# Designing a nanobody against a hemerythrin-like domain-containing protein

The target is a hemerythrin-like domain-containing protein from Opisthokonta.

Target sequence: MSGNNVDVTERVIIDHNDIKQAYEKVKALPDDEAEKWFNQLLWTIARHSAAEELVLYPLLEKTGQIGKELADKSREDHLKTKVALSEMDGKPMSAMQRQKIDVMMQDLLEHIAMEESAGGDLDQLRKAIPRDELVSQGNSFERTKMLVPTHAHPSAPDKPPFETVVGLLTAPIDKLRDLFRSFPDQAEVKSNRDQQ

Starting nanobody, numbered sequentially rather than by an antibody scheme: QVQLQESGGGLVQAGGSLRLSCAVSGSIFRILFLDWYRQAPGKQRELVASLSYDGETLYADSVKGRFTITRDNAKNTVYLQMNSLKPEDTAVYYCHAQQLITEGYPRLENYWGQGTQVTVSS

The predicted pose of the binder on its target:
Amino acid sequence: MSGNNVDVTERVIIDHNDIKQAYEKVKALPDDEAEKWFNQLLWTIARHSAAEELVLYPLLEKTGQIGKELADKSREDHLKTKVALSEMDGKPMSAMQRQKIDVMMQDLLEHIAMEESAGGDLDQLRKAIPRDELVSQGNSFERTKMLVPTHAHPSAPDKPPFETVVGLLTAPIDKLRDLFRSFPDQAEVKSNRDQQ
Amino acid sequence: QVQLQESGGGLVQAGGSLRLSCAVSGSIFRILFLDWYRQAPGKQRELVASLSYDGETLYADSVKGRFTITRDNAKNTVYLQMNSLKPEDTAVYYCHAQQLITEGYPRLENYWGQGTQVTVSS
């Protein structure tokens, strides 16, 4: 269990770096290879965003009014990214697709910079939340990314289906509940193997 | 809300064994993870063992092969069997649960027990 003493703010930065690295590959490679790295980028963004919405932003809101305002702004930024990604769904890599990716990434990188800045989301958490809780929330953050569904058995996806990743990114909160429904309800209610 | 109550801590000789219990009560619907953490004086709290809703387990490297997390669904109790104990295992052990809450923005809520002391003498 690598990094079990890593707080949630550090895990967020690790993901942000993974996003940046995948984007550099998209920019640097020919269309057919860049398309593979764009799929990786989308998958990384989707899992990261879900974990932020389920774990990070609720924690941030608990820090008070400043935290609530930061969380609200961050959710708004996430919606912009979700809209942009929905417009790219299913389209092959091309000069036009690259332009759309670059515009989306400009906005996403600004959001990332705000979250990491002094007075931003991560700074507020470090100031307001004890380190022991930040570490346990880091474990929660990583485990939550594992709850984001893949279409194959869990160890498969260096190439997730584009429509599923965009669907998750564009899903309203109620659809996100539907994705998680299959884990807890079936384990606790339907199966006698799990017995209460 | 979920309530967690640990028991079973105490003093034990190095090489010995101890079993911790965590009674889980309250609104236990959609508990996705049940965990044991520990904290020695002056150190960070660390994850020791985790049990997911689907039965998967995970252990810190320092305890792998010596500790086993299990549950008894009939009793709503999680156990940590600790074998081959070392002085380095001396810590307060905490039960922890994560529950998915779907009212409003979906989120994971965290619950902690009060802890039980484990002391391993050399």

All structures and changes in binding described here are computed, and none has been checked by measurement.

## The CDR3 loop and its surroundings

The first variant is Gln98Trp/Glu109Gln, both in the binder's CDR3. Gln98 hydrogen-bonds to the target's Ser140 and Arg143, and Glu109 forms a salt bridge with the target's Lys62. Computationally, this variant binds far less favorably than the starting design, which remains the running best. No reliable binding arrangement emerges. A bulky indole may crowd the polar site, and an amide cannot replace the charge facing the lysine, but the two effects cannot be separated.

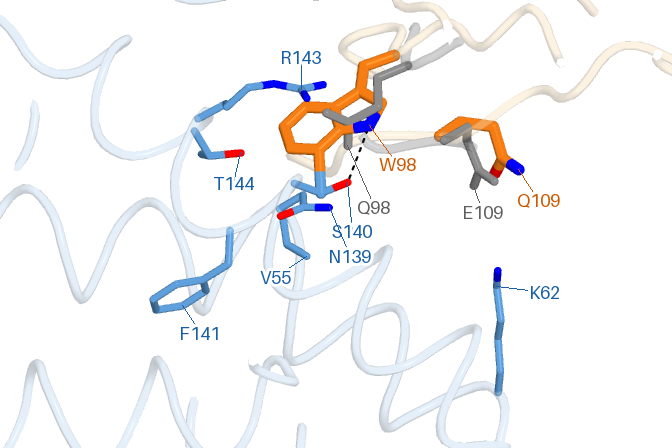
Gln98Trp/Glu109Gln near the target's Ser140, Arg143 and Lys62, with old side chains gray, new ones orange and target residues blue. Throughout, dashed lines are the polar contacts of just the one model drawn; the text follows the consensus of the predictions, so the two can differ.

Thr102Tyr changes a CDR3 residue that has no consistent contact with the target. Compared with the running best, it is predicted to preserve affinity, and it is not adopted. The tyrosine lies against the target's Ile173 and Arg177, but the binder shifts and its framework Leu47 leaves the target's Met1. The gain and loss may roughly cancel.

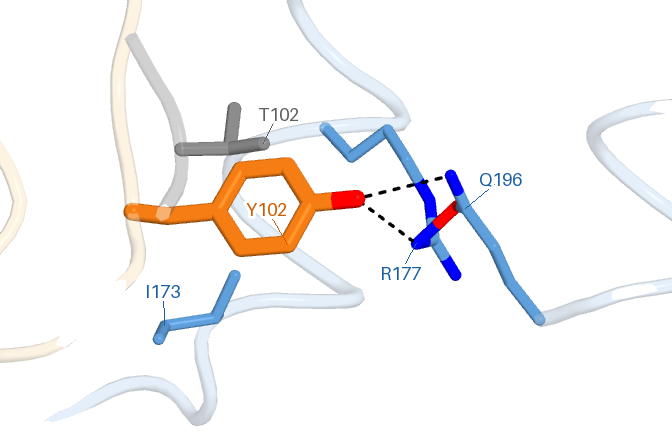
Thr102Tyr with the target's Ile173, Arg177 and Gln196.

Leu32His/Glu109Lys alters CDR1 Leu32, which only grazes the target's Leu147, and the CDR3 partner of the target's Lys62. Versus the running best, this variant is probably a much weaker binder, according to the prediction, and it is dropped. The model cannot place it with confidence. A lysine facing a lysine would turn attraction into repulsion, although the polar histidine may also contribute.

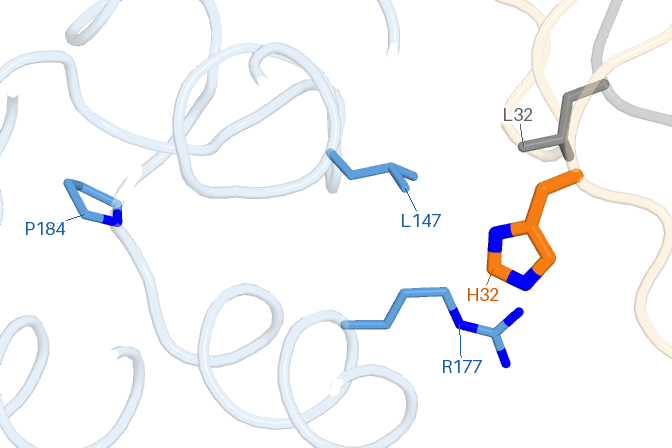
Leu32His with the target's Leu147, Arg177 and Pro184.

Leu100Val shortens a CDR3 side chain that has no regular partner on the target. The model says it weakens the interface, so leucine stays. The valine touches the target's Val165, and the binder sits differently. These contacts do not explain the loss; perhaps branching close to the backbone disturbs the shape of the loop.

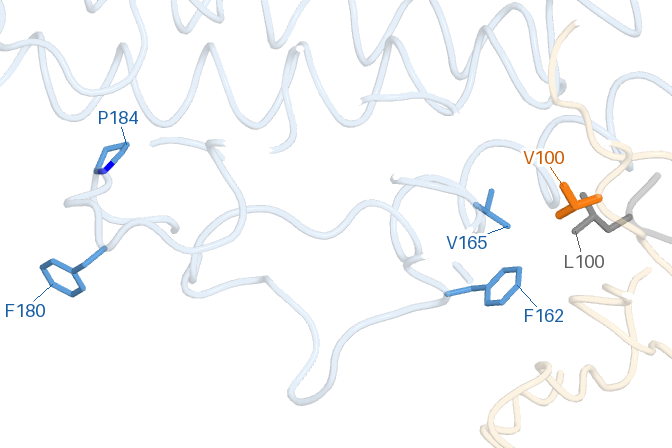
Leu100Val with the target's Phe162, Val165, Phe180 and Pro184.

## CDR1, CDR2 and the ends of the target chain

Ile31Gln/Leu58Trp combines a substitution at CDR1 Ile31, which makes no lasting target contact, with one at CDR2 Leu58, which rests against the target's Met1. The computed verdict is a severely impaired binder, and the running best stands. No dependable complex is obtained. Tryptophan may be too large beside the target's N terminus, or Ile31 may help to support its own loop.

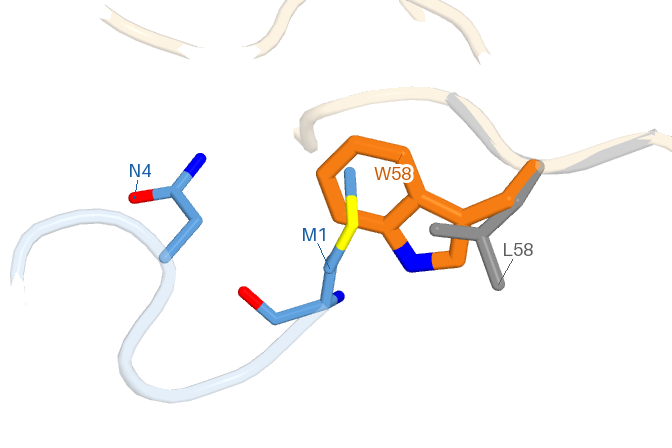
Leu58Trp, with the variant laid onto the earlier design's pose, beside the target's Met1 and Asn4.

Leu58Val puts a smaller residue at the same contact with the target's Met1. Were the binder to take it on, the expected result would be essentially no change in binding, and it is not kept. The valine no longer holds the methionine, and the binder moves. This suggests that the contact is worth little, as might be expected at a chain end.

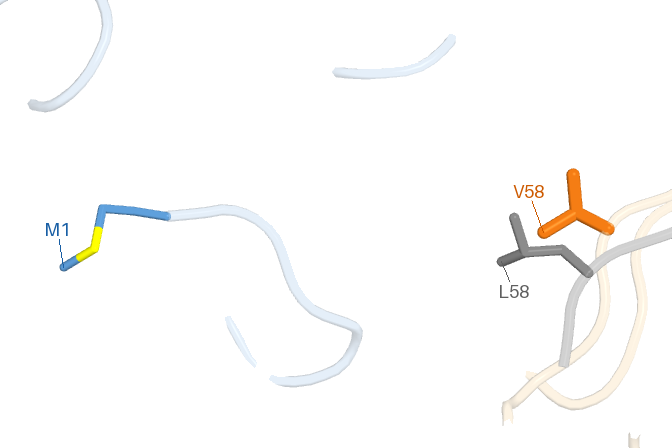
Leu58Val beside the target's Met1.

Ile28Thr/Phe29Ser replaces neighboring hydrophobic residues in CDR1. Ile28 has no stable target contact, while Phe29 leans on the target's Asp185. Computationally, the variant binds more favorably than the running best and takes its place. Neither new residue engages the target, so added contacts cannot account for the gain. Small hydroxyl side chains may suit an exposed loop better, and an aromatic ring is a poor partner for a carboxylate. Both substitutions are carried forward, with their separate shares unknown.

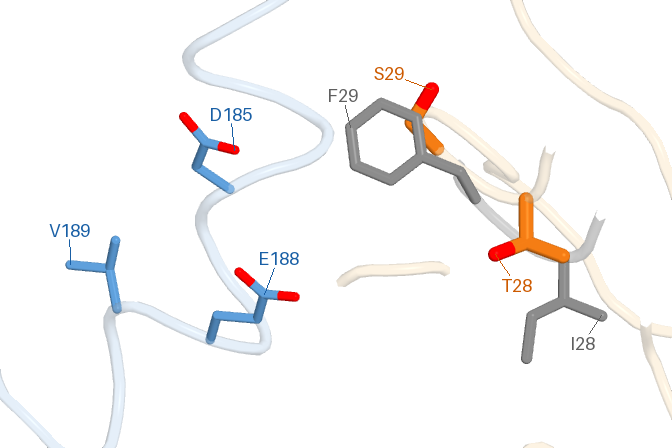
Ile28Thr/Phe29Ser near the target's Asp185, Glu188 and Val189.

## The target surface from Ser140 to Leu147

Tyr53Trp/Leu100Phe enlarges CDR2 Tyr53, which brushes the target's Leu147, and CDR3 Leu100, now in light contact with the target's Leu54. The pair is predicted to leave affinity about where it is, so the running best is unchanged. Trp53 settles against the target's Leu147 and Pro161, and Phe100 against its Leu54 and Val165. These nonpolar surfaces appear to accept larger rings, though the extra contact brings no net predicted benefit.

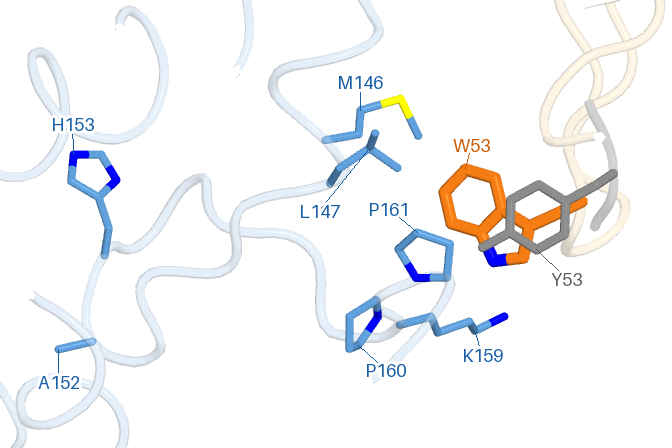
Tyr53Trp with nearby target residues, including Leu147, Pro160 and Pro161.

Arg30Gly/Gln98Tyr changes CDR1 Arg30, which has no persistent target contact, and CDR3 Gln98, the hydrogen-bond partner of the target's Ser140 and Arg143. Versus the running best, this is predicted to be a far weaker binder, and it is set aside. Gly30 makes no steady contact either. Tyr98 lies against the target's Ser140 and hydrogen-bonds to its backbone and to Thr144, but the bond to Arg143 is gone. The binder shifts, and its framework Tyr37 loses the target's Ser136 and Asn139, while Gln39 loses the target's Asp132. The ring may gain local bonds at the cost of displacing the framework, though glycine could also loosen CDR1.

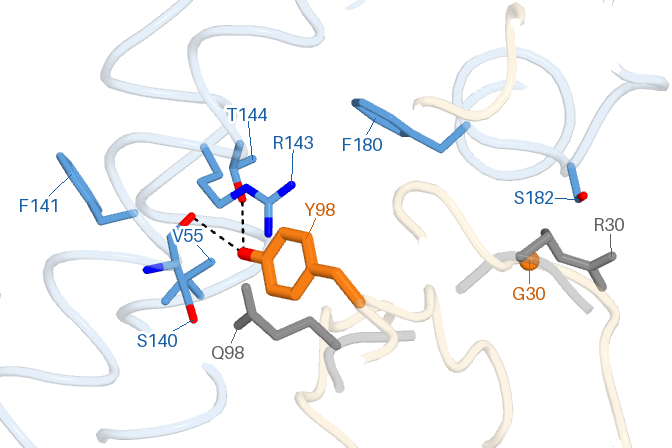
Arg30Gly/Gln98Tyr with target residues including Ser140, Arg143 and Thr144.

Asp35Pro/Glu103Asp involves CDR1 Asp35, which forms a salt bridge with the target's Arg143, and CDR3 Glu103, which has no settled target contact. The model says the pair weakens the interface, and it is discarded. Pro35 hardly reaches the arginine, and Asp103 finds no partner. The binder moves, and its CDR2 Ser50 also loses a hydrogen bond to that arginine. Stripping polar partners from Arg143 is the likeliest cause, possibly compounded by the constraint proline puts on the backbone.

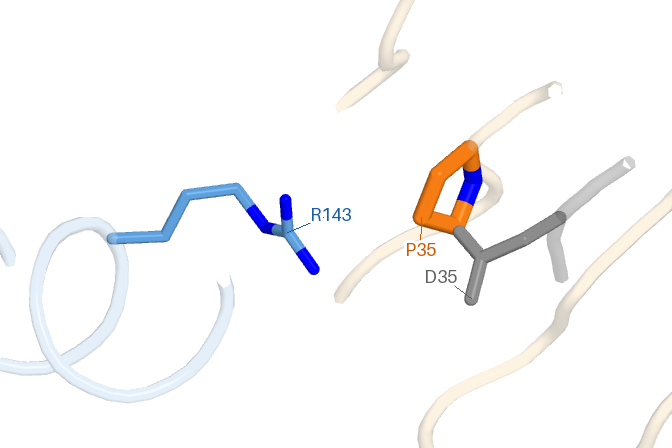
Asp35Pro beside the target's Arg143.

Leu32Trp/Gly55Ile adds bulk in CDR1 and CDR2, at positions where neither residue contacts the target consistently in the running best. The predicted verdict is an impaired binder, and neither substitution is kept. Trp32 reaches a hydrophobic patch formed by the target's Leu54, Leu147, Phe162 and Val166, while Ile55 gains no contact. The binder's Gln39 loses its hydrogen bond to the target's Asp132. The tryptophan may disturb how the binder sits, or isoleucine may strain a turn that needs glycine.

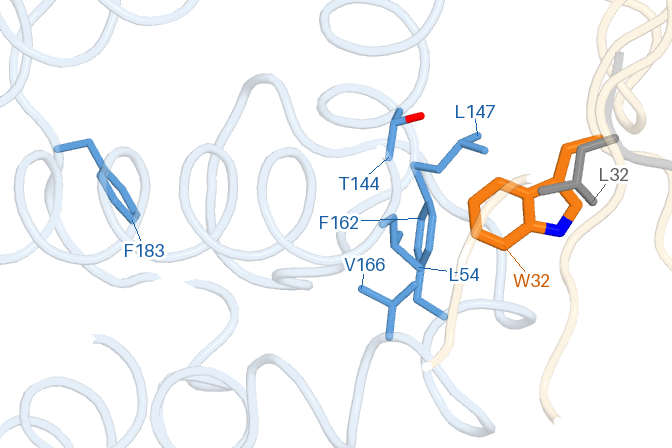
Leu32Trp with target residues including Leu54, Leu147, Phe162 and Val166.

Phe33Leu/Tyr53Lys replaces two aromatic residues. CDR1 Phe33 lies against the target's Arg143, and CDR2 Tyr53 skims its Leu147. Were the binder to take on both, the expected result would be a large loss of binding, so the running best is retained. The model finds no convincing placement. Leucine lacks the flat face that a ring offers an arginine, and lysine brings charge to a nonpolar spot where tryptophan seemed acceptable. Either could be responsible.

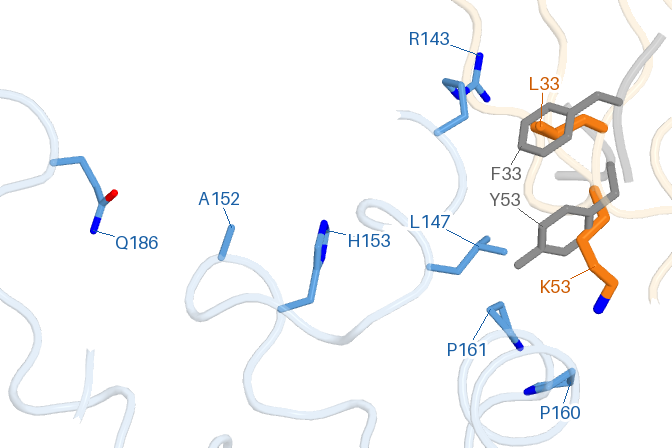
Phe33Leu/Tyr53Lys with target residues including Arg143, Leu147 and Pro161.

## The target's Arg143, Arg75 and Lys62

Asp35Glu/Gln98His alters the binder's salt bridge to the target's Arg143 and its neighboring hydrogen bonds to that arginine and Ser140. Computationally, the variant binds less favorably than the running best, and it is not adopted. Glu35 keeps the salt bridge, and His98 touches and hydrogen-bonds to the serine, but no longer bonds to the arginine. As the binder shifts, its Leu58 trades the target's Met1 for Arg143, its Tyr105 meets the target's Ile173, and its Gln39 parts from the target's Asp132. The site seems sensitive to length and shape even when charge is preserved.

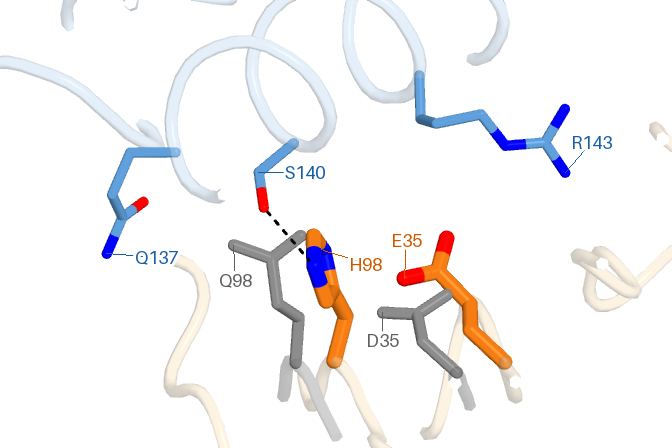
Asp35Glu/Gln98His with the target's Gln137, Ser140 and Arg143.

Gln98Asp/Tyr105His changes two CDR3 residues. Gln98 bonds to the target's Ser140 and Arg143, and Tyr105 rests on the target's Arg75. Compared with the running best, the pair is predicted to enhance affinity, and it becomes the new running best. Asp98 keeps the hydrogen bond to the serine and forms a salt bridge with Arg143, against which the binder's Ser50 now also nestles. His105 stays against Arg75. A compact carboxylate plausibly satisfies both partners of position 98 without the bulk of a ring, although the histidine may share the credit.

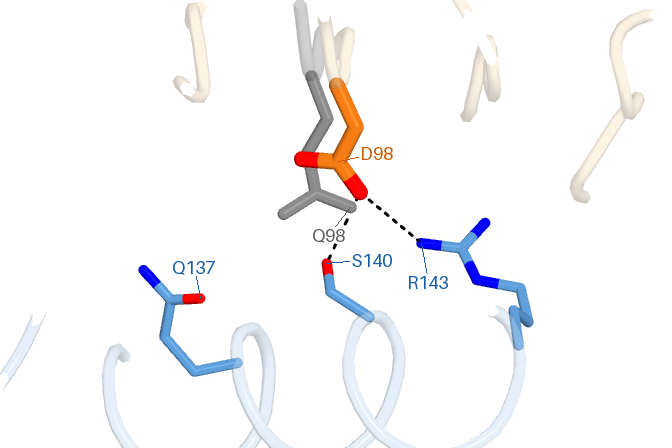
Gln98Asp with the target's Gln137, Ser140 and Arg143.

His105Glu changes only the CDR3 residue lying against the target's Arg75. Versus the running best, this variant is predicted to be the stronger binder, and it is carried forward. Glu105 maintains the contact and adds a salt bridge, although the binder's Ser50 gives up its recently gained packing against the target's Arg143. Here the gain can be assigned to a single substitution. The likely reason is that glutamate complements the arginine's charge, whereas tyrosine and histidine only lie alongside it.

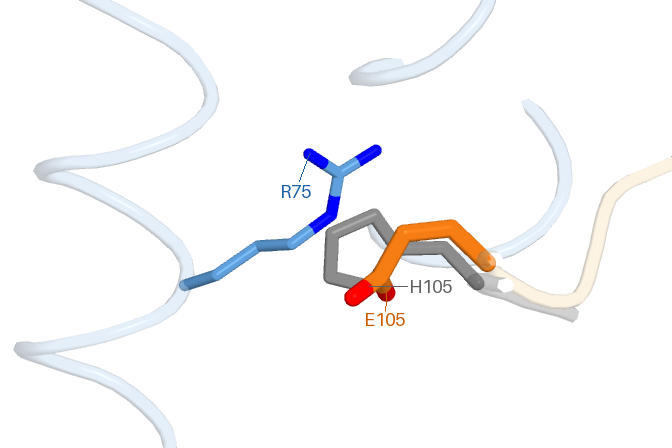
His105Glu beside the target's Arg75.

Glu56Ser/Asp98Thr removes two acidic side chains. CDR2 Glu56 has no regular target contact, while CDR3 Asp98 holds the target's Ser140 and Arg143. The model says the pair greatly weakens the interface, so both acids stay. Ser56 remains unengaged, and Thr98 makes only glancing contact with the serine and arginine. The binder shifts, bringing its Leu108 against the target's Leu54 but breaking the backbone hydrogen bond from its Arg45 to the target's Asp132. Since threonine is small too, position 98 appears to need suitable polar bonds as well as modest size, though the effect of Ser56 is not isolated.

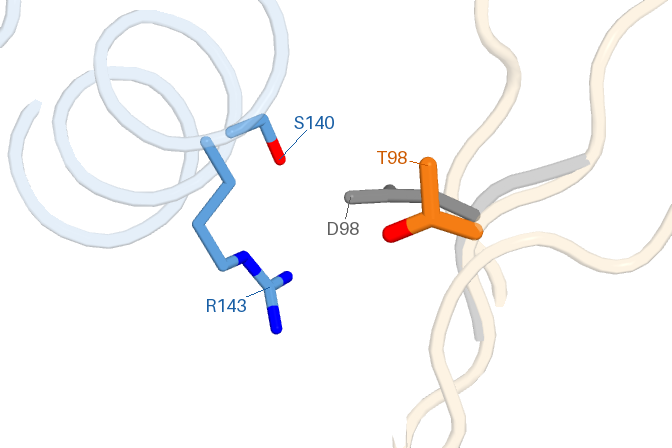
Asp98Thr with the target's Ser140 and Arg143.

Leu100Phe/Glu109Leu changes CDR3 Leu100, which now sits against the target's Val165, and Glu109, the salt-bridge partner of the target's Lys62. The computed verdict is a badly impaired binder, and the running best holds. No trustworthy complex is predicted. Phe100 appeared tolerable earlier, albeit in a different background, so suspicion falls on the loss of Glu109. Variants with glutamine, lysine or leucine there all fail to dock reliably, though each carries a second substitution.

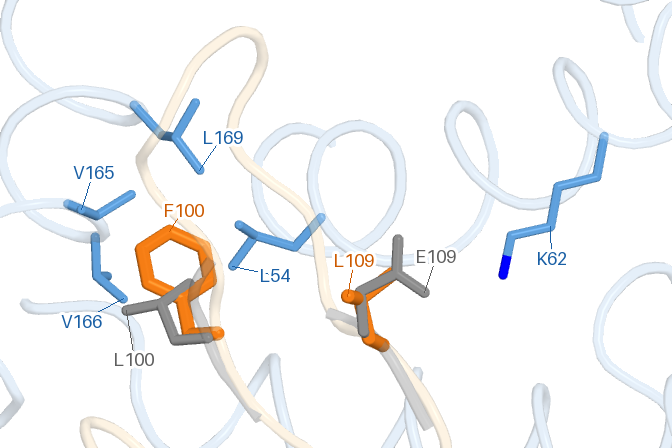
Leu100Phe/Glu109Leu, with the variant laid onto the earlier design's pose, near the target's Leu54, Lys62 and Val165.

## The interface as a whole

The best design overall carries Ile28Thr/Phe29Ser/Gln98Asp/Tyr105Glu. It is predicted to bind far better than the starting nanobody, and its interface is modelled with confidence.

Final sequence: QVQLQESGGGLVQAGGSLRLSCAVSGSTSRILFLDWYRQAPGKQRELVASLSYDGETLYADSVKGRFTITRDNAKNTVYLQMNSLKPEDTAVYYCHADQLITEGEPRLENYWGQGTQVTVSS

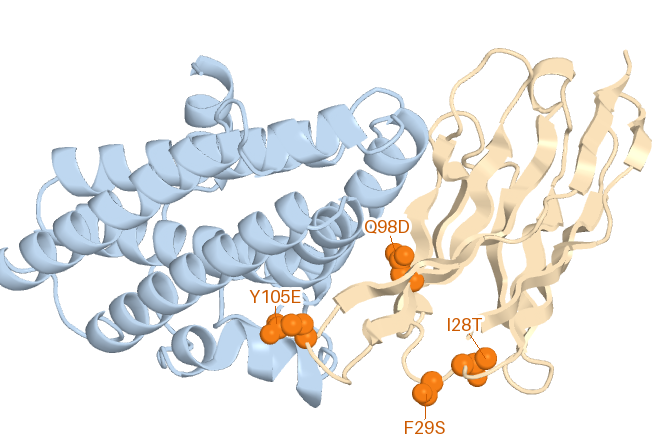
The final complex, with the target pale blue, the binder pale orange and side chains that differ from the start shown as orange spheres.

The predictions favor a binder that meets this target's basic residues with well-placed carboxylates. The target's Arg143 is central, receiving salt bridges from the binder's Asp35 and Asp98, a hydrogen bond from Ser50 and the ring of Phe33. Asp98 also bonds to the target's Ser140. The target's Arg75 and Lys62 are served by glutamates at binder positions 105 and 109.

Around these charges, the favored design keeps its framework seated, with Tyr37 on the target's Ser136 and Asn139, and Gln39 and Arg45 on its Asp132. The binder's Leu108 pairs backbone to backbone with the target's Leu54. Nonpolar contact comes from binder residues Leu32, Tyr53 and Leu100, against the target's Phe162, Leu147 and Val165 respectively. Small polar residues are favored, as a pair, at binder positions 28 and 29.

The predictions argue against rings or threonine at binder position 98, valine at 100, and replacing Asp35 or Glu109, although only the valine was tried alone. They also give no support to adding bulk merely for more contact, since larger aromatic residues reach new target surface without improving predicted binding in any variant tried.